Nanobody designs against 6-carboxytetrahydropterin synthase

The starting design was a 118-residue nanobody (VHH), modelled against 6-carboxytetrahydropterin synthase from Marispirochaeta aestuarii. None of these nanobodies was made or assayed, so every structure and binding outcome is a computed prediction. Residues are numbered sequentially along each chain, without an antibody numbering scheme.

Target sequence: MFLVGINGRFSAIHALAGDFGEETLPHSHPYRLDWSFEVRELDKNGFALNISSLQSARDALFRELDGKNLNTDSYFKDKQTSLENLCMYIAERLEALLDLEQADHERIDAMEIRVWESDDAWAGYRTSGFKG

Starting nanobody: QVQLQESGGGLVQAGGSLRLSCAASGTTLPIFWMGWYRQAPGKERELVAGIWITGTTIYADSVKSRFTISRDNAKNTVYLQMNSLKPEDTAVYYCAAVFASDLRSHYWGQGTQVTVSS

This is the structural model for those sequences.
């Protein structure tokens, strides 16, 4: 089983409603994204996946998210902008943005997202295979 | 200086309605976000409802479907329509405002008492 992934940073604005102290006022978080795959075997060139394709999808995602007010997105209409819900949102967007060859699809066992809201706090979301 | 003035609080029987208003003065700048908070004695202050300049809203679960926040951007005024009031809604209600130029600067009203009798 091979591991391949990339990371990056983005910021976004959100607020939580209810008894959530400082989180109830609009504020910006400096999020870190870790995006990785478990891949059963290498391709004929000795690669797990094309890292340039991953970087392009991440960069497209960051153009959508950086500086965004998360609470304005319809995905969060009936959901808090919690770290866990943000992980699911990011996973769905990355699956839509990443275009993989059919042969690569078949070699992927899992995709994983981790989003850090601080140096020591994160949530993650993991899927079986790749659904893009 | 930016000043927030709440009005519309009072005493109401359970099941009744009230409409709170909060007007901002001392600025010509658009207000990025306005919110209604409440604090009952011995409790932490909580965000009841918030509204961004775009019209997007958020609500605490405890008031969802009973309370409606709205704003008039031309008047820099935010409203809270409170229906089906319960004794647990009894609190001092505060208006808050945040400007896009500095998210760390928060402006607060003096508060208005809402008392819901059973």
């Amino acid at each position: 089983m091979f591991l391949v992934g990339i990371n990056g940073r983005f910021s976004a604005i959100h607020a939580l409603a209810g008894d959530f102290g400082e989180e109830t006022l609009p504020h910006s978080h400096p999020y870190r994204l870790d995006w990785s795959f478990e891949v059963r075997e290498l391709d004929k060139n000795g690669f797990a996946l094309n890292i340039s394709s991953l970087q392009s999808a991440r960069d497209a995602l960051f153009r959508e998210l950086d500086g965004k007010n998360l609470n304005t997105d319809s995905y969060f209409k009936d959901k808090q902008t919690s770290l866990e819900n943000l992980c699911m949102y990011i996973a769905e967007r990355l699956e839509a943005l990443l275009d993989l060859e059919q042969a690569d699809h078949e070699r992927i066992d899992a995709m994983e997202i981790r989003v850090w809201e601080s140096d020591d706090a994160w949530a993650g979301y993991r899927t079986s295979g790749f659904k893009g | 200086q930016v000043q927030l003035q709440e009005s519309g609080g009072g005493l109401v029987q359970a099941g009744g309605s009230l409409r709170l208003s909060c007007a901002a003065s001392g600025t010509t700048l658009p207000i990025f976000w306005m919110g209604w908070y409440r604090q009952a004695p011995g409790k932490e202050r909580e965000l009841v409802a918030g509204i961004w300049i775009t019209g997007t809203t958020i609500y605490a679960d405890s008031v969802k479907s009973r309370f409606t926040i709205s704003r008039d951007n031309a008047k820099n005024t935010v409203y809270l329509q409170m229906n089906s009031l319960k004794p647990e809604d009894t609190a001092v209600y505060y208006c808050a405002a945040v400007f896009a130029s500095d998210l760390r600067s928060h402006y607060w009203g003096q508060g208005t008492q809402v008392t819901v009798s059973s």

The nanobody sat against the target's Thr24, Leu25 and Pro26 and the surface beside them. Its CDR1 residue Trp33 lay on Leu25 and Pro26. In CDR2, Trp52 reached across the target's Ala15, Pro26, Asn69 and Asn71, while Ile58 rested on Ala17. From CDR3, Leu103 met the target's Ile13 and His27, and His106 met Leu25. The framework also took part: Leu47 touched the target's Thr24, and Tyr37 hydrogen-bonded to Thr24 and leaned on Leu25. Each design below changed the nanobody and was compared with the running best, initially this starting design.

The change p.Ile58Trp, in CDR2, was predicted to be severely damaging. Isoleucine had rested on Ala17 in a target loop, whereas the tryptophan design could not be placed reliably on the target. A broad, rigid indole may have been too much to fit beside that loop. The starting design remained the running best.

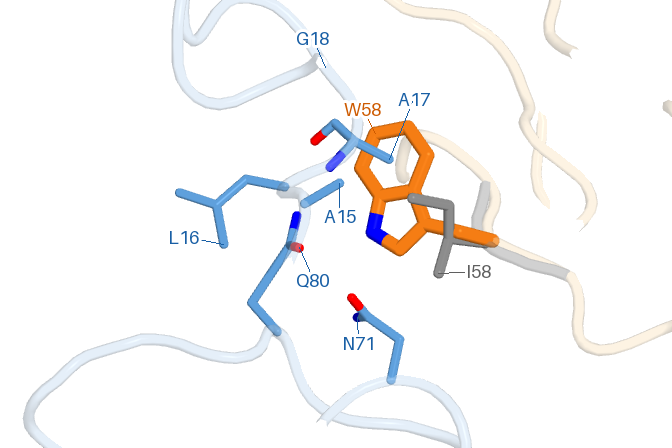
The p.Ile58Trp change overlaid on the earlier pose near target Ala15, Leu16, Ala17 and Asn71, with the old side chain gray, the new one orange and target residues blue. These views use one predicted model apiece and draw its polar contacts as dashes; the description keeps to bonds found in a majority of the models.

With p.Trp33Phe + p.Thr54Asp, computed binding went up, and this design became the running best. The smaller ring at CDR1 position 33 kept the target's Pro26 but let go of Leu25. In CDR2, Thr54 had only grazed the target's helical Thr72, and aspartate settled against it. The nanobody's Tyr37 lost a hydrogen bond to target Thr24. Phenylalanine still offered a flat face to the proline ring, and aspartate was a plausible neighbor for a polar threonine, but the gain could not be assigned to either change alone.

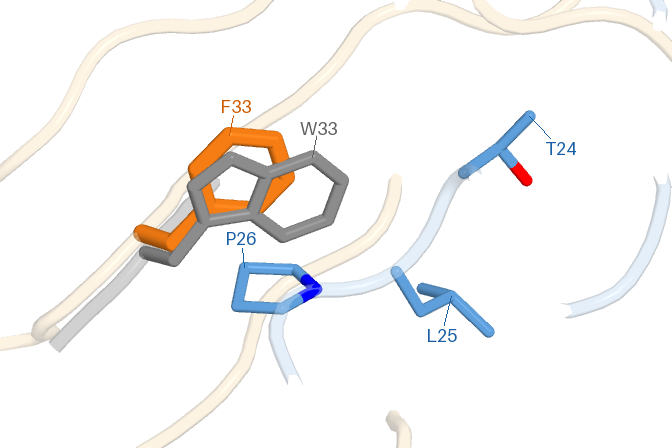
The p.Trp33Phe change beside target Thr24, Leu25 and Pro26.

The design carrying p.Phe33Ile was a far poorer predicted binder and was set aside. Phenylalanine had lain against the target's Pro26, and with isoleucine no dependable binding arrangement emerged. Aromatic rings stack well on proline, which suggested that a branched aliphatic side chain, though also hydrophobic, was the wrong shape here.

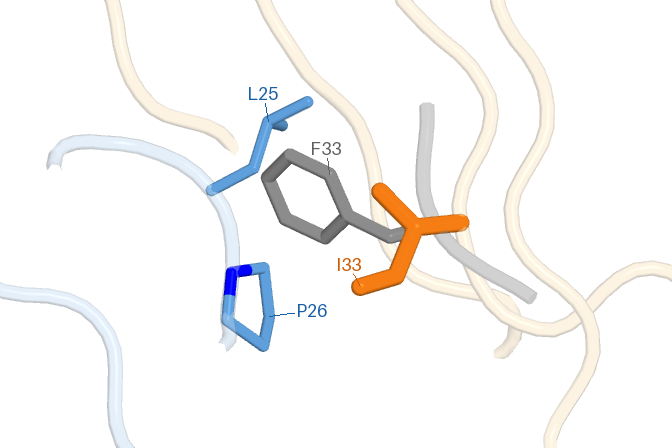
The p.Phe33Ile change near target Leu25 and Pro26.

Combining p.Phe33Tyr + p.His106Tyr sent computed binding sharply down, so neither change was kept. The original residues had covered the target's Pro26 from CDR1 and Leu25 from CDR3, but the variant's position on the target was uncertain. Tyrosine added a hydroxyl at 33 and a larger ring at 106. Either might have been hard to accommodate against these nonpolar neighbors, and the pair did not reveal which.

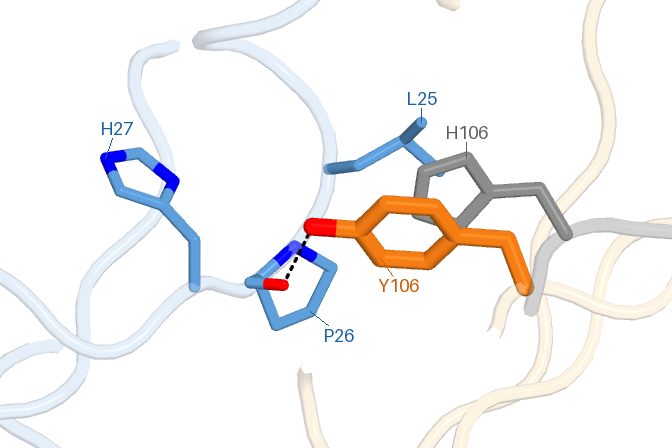
The p.His106Tyr change near target Leu25, Pro26 and His27.

In CDR2, p.Trp52Tyr + p.Ile58Leu was predicted to be highly damaging and was dropped. Trp52 had spanned the target's Ala15, Pro26, Asn69 and Asn71, with Ile58 nearby on Ala17. The new design yielded no trustworthy complex. A single ring may have covered too little of that patch, or leucine's different branching may have fitted badly, so even these conservative changes could not be judged separately.

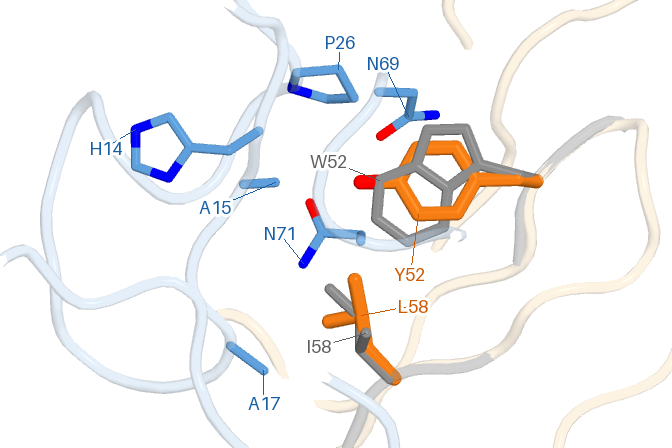
The p.Trp52Tyr + p.Ile58Leu changes overlaid on the earlier pose near target Ala15, Ala17, Pro26, Asn69 and Asn71.

Computed binding fell steeply with p.Ile58Phe, leaving the running best as it was. Where isoleucine had touched the target's Ala17, no contacts could be assigned to phenylalanine because the modelled complex was unreliable. Together with the tryptophan result, this suggested that the space beside the target loop did not suit a rigid aromatic ring.

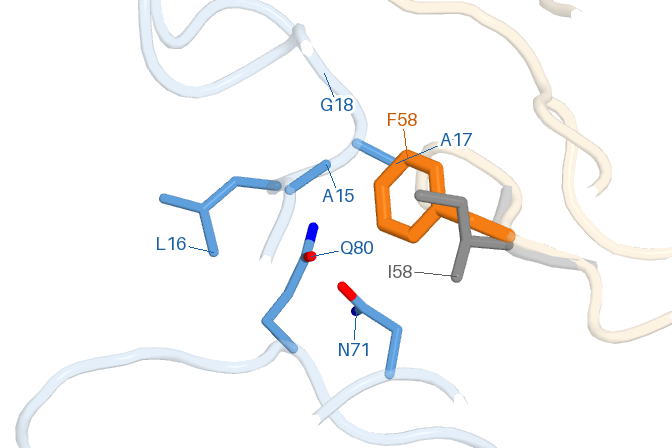
The p.Ile58Phe change overlaid on the earlier pose near target Ala15, Leu16, Ala17 and Asn71.

The CDR3 pair p.Val98Leu + p.His106Leu made a much poorer predicted binder and was not carried forward. Val98 had brushed the target's Leu25 and Pro26, and His106 had rested on Leu25. Leucines might seem a natural match for that nonpolar surface, yet the design found no convincing placement. Crowding at 98 or loss of the histidine ring at 106 could each have been responsible.

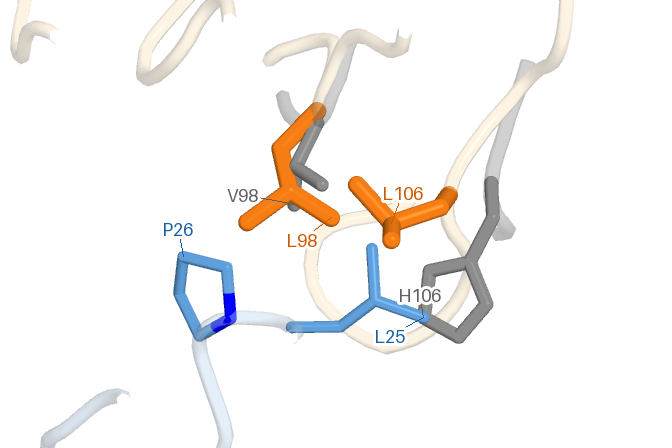
The p.Val98Leu + p.His106Leu changes overlaid on the earlier pose near target Leu25 and Pro26.

In CDR1, p.Phe32Tyr was predicted to be tolerated, with computed binding about the same. Phenylalanine had only skimmed the target's Pro26 and Asn69, and tyrosine skimmed these and Ile13 as well. The nanobody's Ile58 also picked up target Ala15 and Asn71, without a clear benefit. The ring's light involvement probably left room for a hydroxyl. The running best kept Phe32.

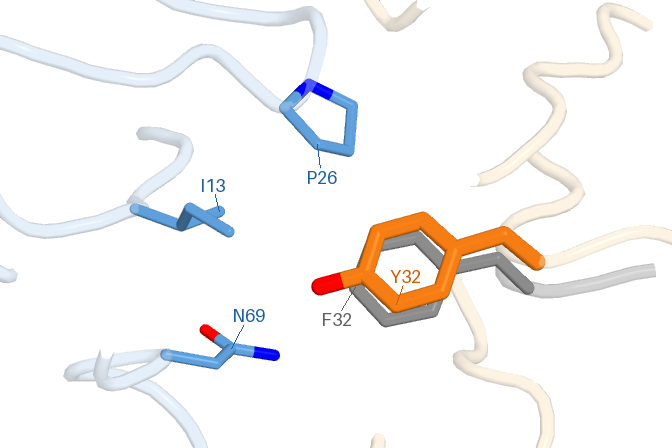
The p.Phe32Tyr change near target Ile13, Pro26 and Asn69.

The design with p.Trp52Ser was a much weaker predicted binder and was discarded. Tryptophan had bridged the target's Ala15, Pro26, Asn69 and Asn71, and with serine the nanobody had no well-defined seat. So small a side chain presumably left most of that surface uncovered, pointing to the indole as an anchor.

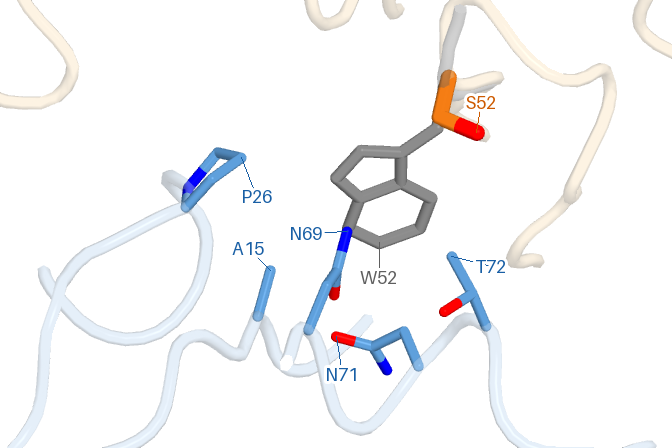
The p.Trp52Ser change overlaid on the earlier pose near target Ala15, Pro26, Asn69, Asn71 and Thr72.

The change p.Ile58Met was predicted to be advantageous and gave a new running best, which also retained Phe33 and Asp54. Isoleucine had rested only on the target's Ala17, whereas methionine lay along Ala15, Leu16 and Ala17 and reached Asn71. The nanobody's Trp52 additionally came against target Thr72. A long, unbranched and flexible side chain could apparently follow this loop in a way that neither the shorter isoleucine nor the stiff aromatic rings could.

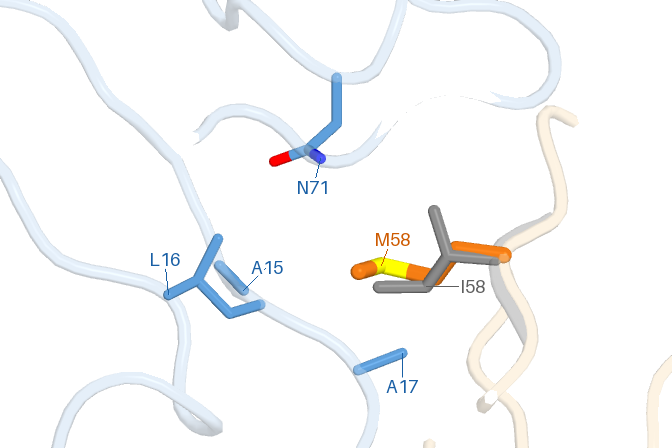
The p.Ile58Met change beside target Ala15, Leu16, Ala17 and Asn71.

Computed binding went down with p.Phe33Trp + p.Leu103Ile, and both changes were left behind. The restored tryptophan touched the target's Leu25 as well as Pro26, while isoleucine in CDR3 kept leucine's partners, Ile13 and His27. The nanobody's Trp52 gained target Ile13, and its Tyr37 traded a hydrogen bond to the Thr24 backbone for another to the same residue. In the framework, Glu46 lost the target's Asp19 and Leu47 lost Ala17. The nanobody may have shifted at the expense of these framework contacts, though which change caused that was unresolved.

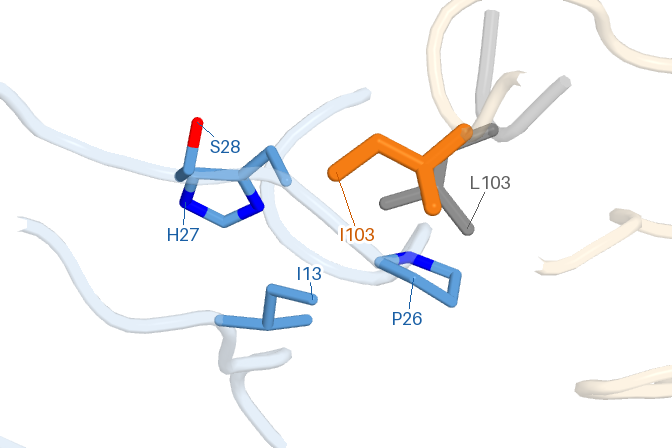
The p.Leu103Ile change near target Ile13, Pro26, His27 and Ser28.

The change p.Phe33Val was predicted to be strongly damaging and was not retained. With the phenylalanine ring gone from the target's Pro26, the complex could not be modelled with any certainty. Valine thus behaved like isoleucine, supporting the inference that this proline was better served by an aromatic face than by a smaller, branched side chain.

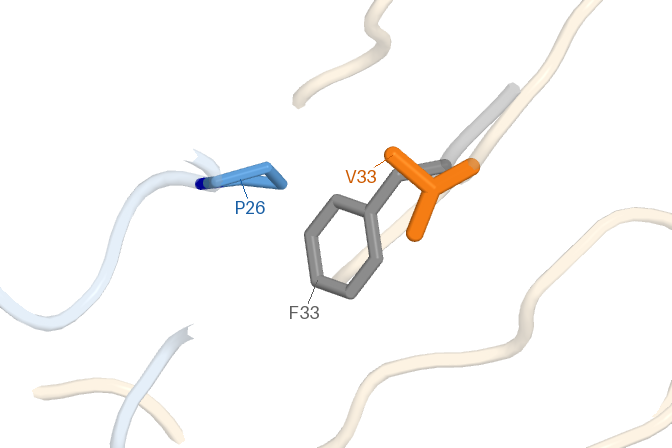
The p.Phe33Val change overlaid on the earlier pose near target Pro26.

A poorer predicted binder resulted from p.Asp54His, so aspartate stayed. Aspartate had sat against the target's Thr72, but histidine made no consistent contact with the target. The bulkier ring may have been unable to take the same position beside the helix, although the loss of negative charge could also have mattered.

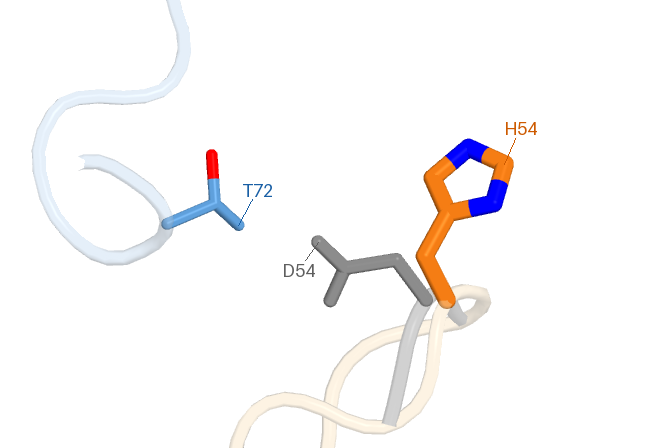
The p.Asp54His change near target Thr72.

With p.Trp52Asn, computed binding dropped heavily and the running best was unchanged. Tryptophan had by then been in contact with the target's Ala15, Pro26, Asn69, Asn71 and Thr72, and the asparagine design had no credible docked position. An amide can hydrogen-bond to asparagine or threonine, but, as with serine, polarity seemed no substitute for the broad surface of the indole.

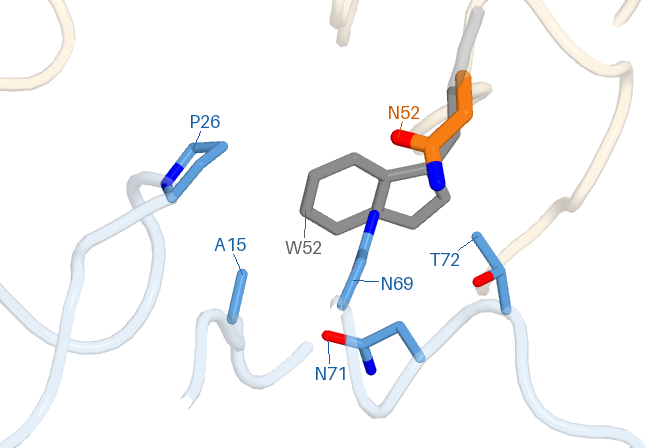
The p.Trp52Asn change overlaid on the earlier pose near target Ala15, Pro26, Asn69, Asn71 and Thr72.

In CDR3, p.Leu103Phe was predicted to be damaging, and leucine was kept. Leucine had rested on Ile13 and His27, both in target strands. Phenylalanine retained these and added target Pro26, so the contacts alone did not explain the decline. The larger, flatter side chain may have fitted less comfortably despite touching more of the target.

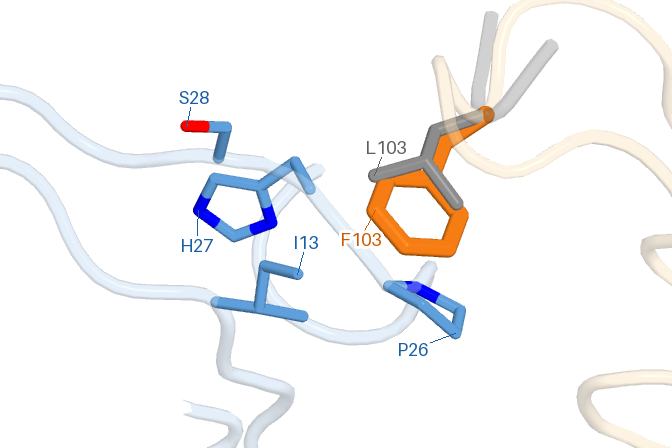
The p.Leu103Phe change near target Ile13, Pro26, His27 and Ser28.

The pair p.Asp54Glu + p.Leu103Phe gave a far poorer predicted binder and was not adopted. Glutamate still met the target's Thr72, and phenylalanine again touched Ile13, Pro26 and His27. The nanobody's Trp52 gained target Ile13 but lost Ala15, and its Phe32 lost Ile13. Because the decline exceeded that from p.Leu103Phe alone, glutamate probably added to the damage, at least in this combination. Its charge matched aspartate's, so its extra length was the likelier problem.

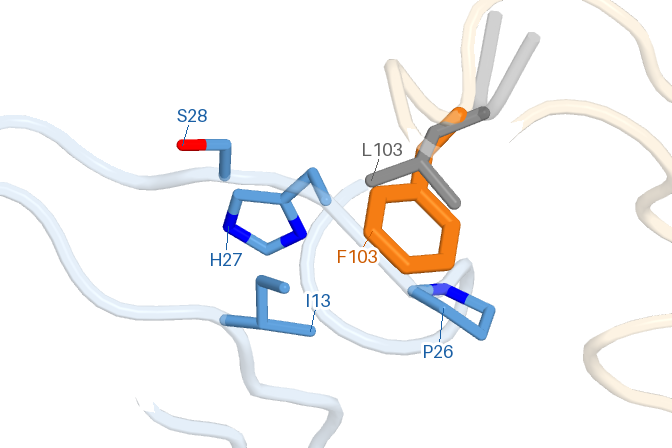
The p.Leu103Phe change, from the design also carrying p.Asp54Glu, near target Ile13, Pro26, His27 and Ser28.

The best design overall carried p.Trp33Phe + p.Thr54Asp + p.Ile58Met. It was a far better predicted binder than the starting design, and its interface was modelled with confidence.

Best nanobody: QVQLQESGGGLVQAGGSLRLSCAASGTTLPIFFMGWYRQAPGKERELVAGIWIDGTTMYADSVKSRFTISRDNAKNTVYLQMNSLKPEDTAVYYCAAVFASDLRSHYWGQGTQVTVSS

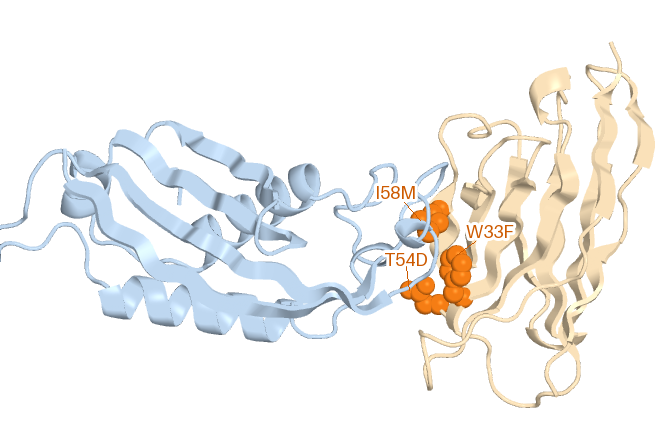
The whole final complex, with the target pale blue, the nanobody pale orange and the side chains at changed positions 33, 54 and 58 as orange spheres.

For this target, the predictions favored an interface built around nanobody Trp52, whose large ring covered the target's Ala15, Pro26, Asn69, Asn71 and Thr72. They favored an aromatic ring at nanobody position 33 against target Pro26, with phenylalanine in the best design, and a flexible methionine at 58 along the target's Ala15 to Ala17 and Asn71. The short, acidic Asp54 was preferred beside target Thr72, and Leu103 against target Ile13 and His27. Nanobody position 32, at Ile13 of the target, accepted either phenylalanine or tyrosine.

Other nanobody residues supported this modelled core. Val98 touched the target's Pro26, His106 and Trp108 its Leu25, and Thr56 its Thr72. Tyr37 lay on target Thr24 and Leu25 and hydrogen-bonded to the Thr24 backbone. Leu47 met target Ala17 and Thr24 and shared a backbone hydrogen bond with Gly18, while Glu46 rested on target Gly18 and Asp19 and Lys64 formed a salt bridge with target Asp78. None of these supporting residues was changed on its own, so their individual importance remained open.

The predictions disfavored small polar side chains at nanobody position 52, branched aliphatic ones at 33, aromatic rings at 58, phenylalanine at 103, and histidine or probably glutamate at 54. Tyrosine at 33 or 52, leucine at 58 or 98, isoleucine at 103 and replacements for His106 appeared only in pairs that lowered computed binding, so the case against each was less certain. Throughout, the predictions favored side chains shaped to their patch of the target over added bulk or hydrophobicity alone.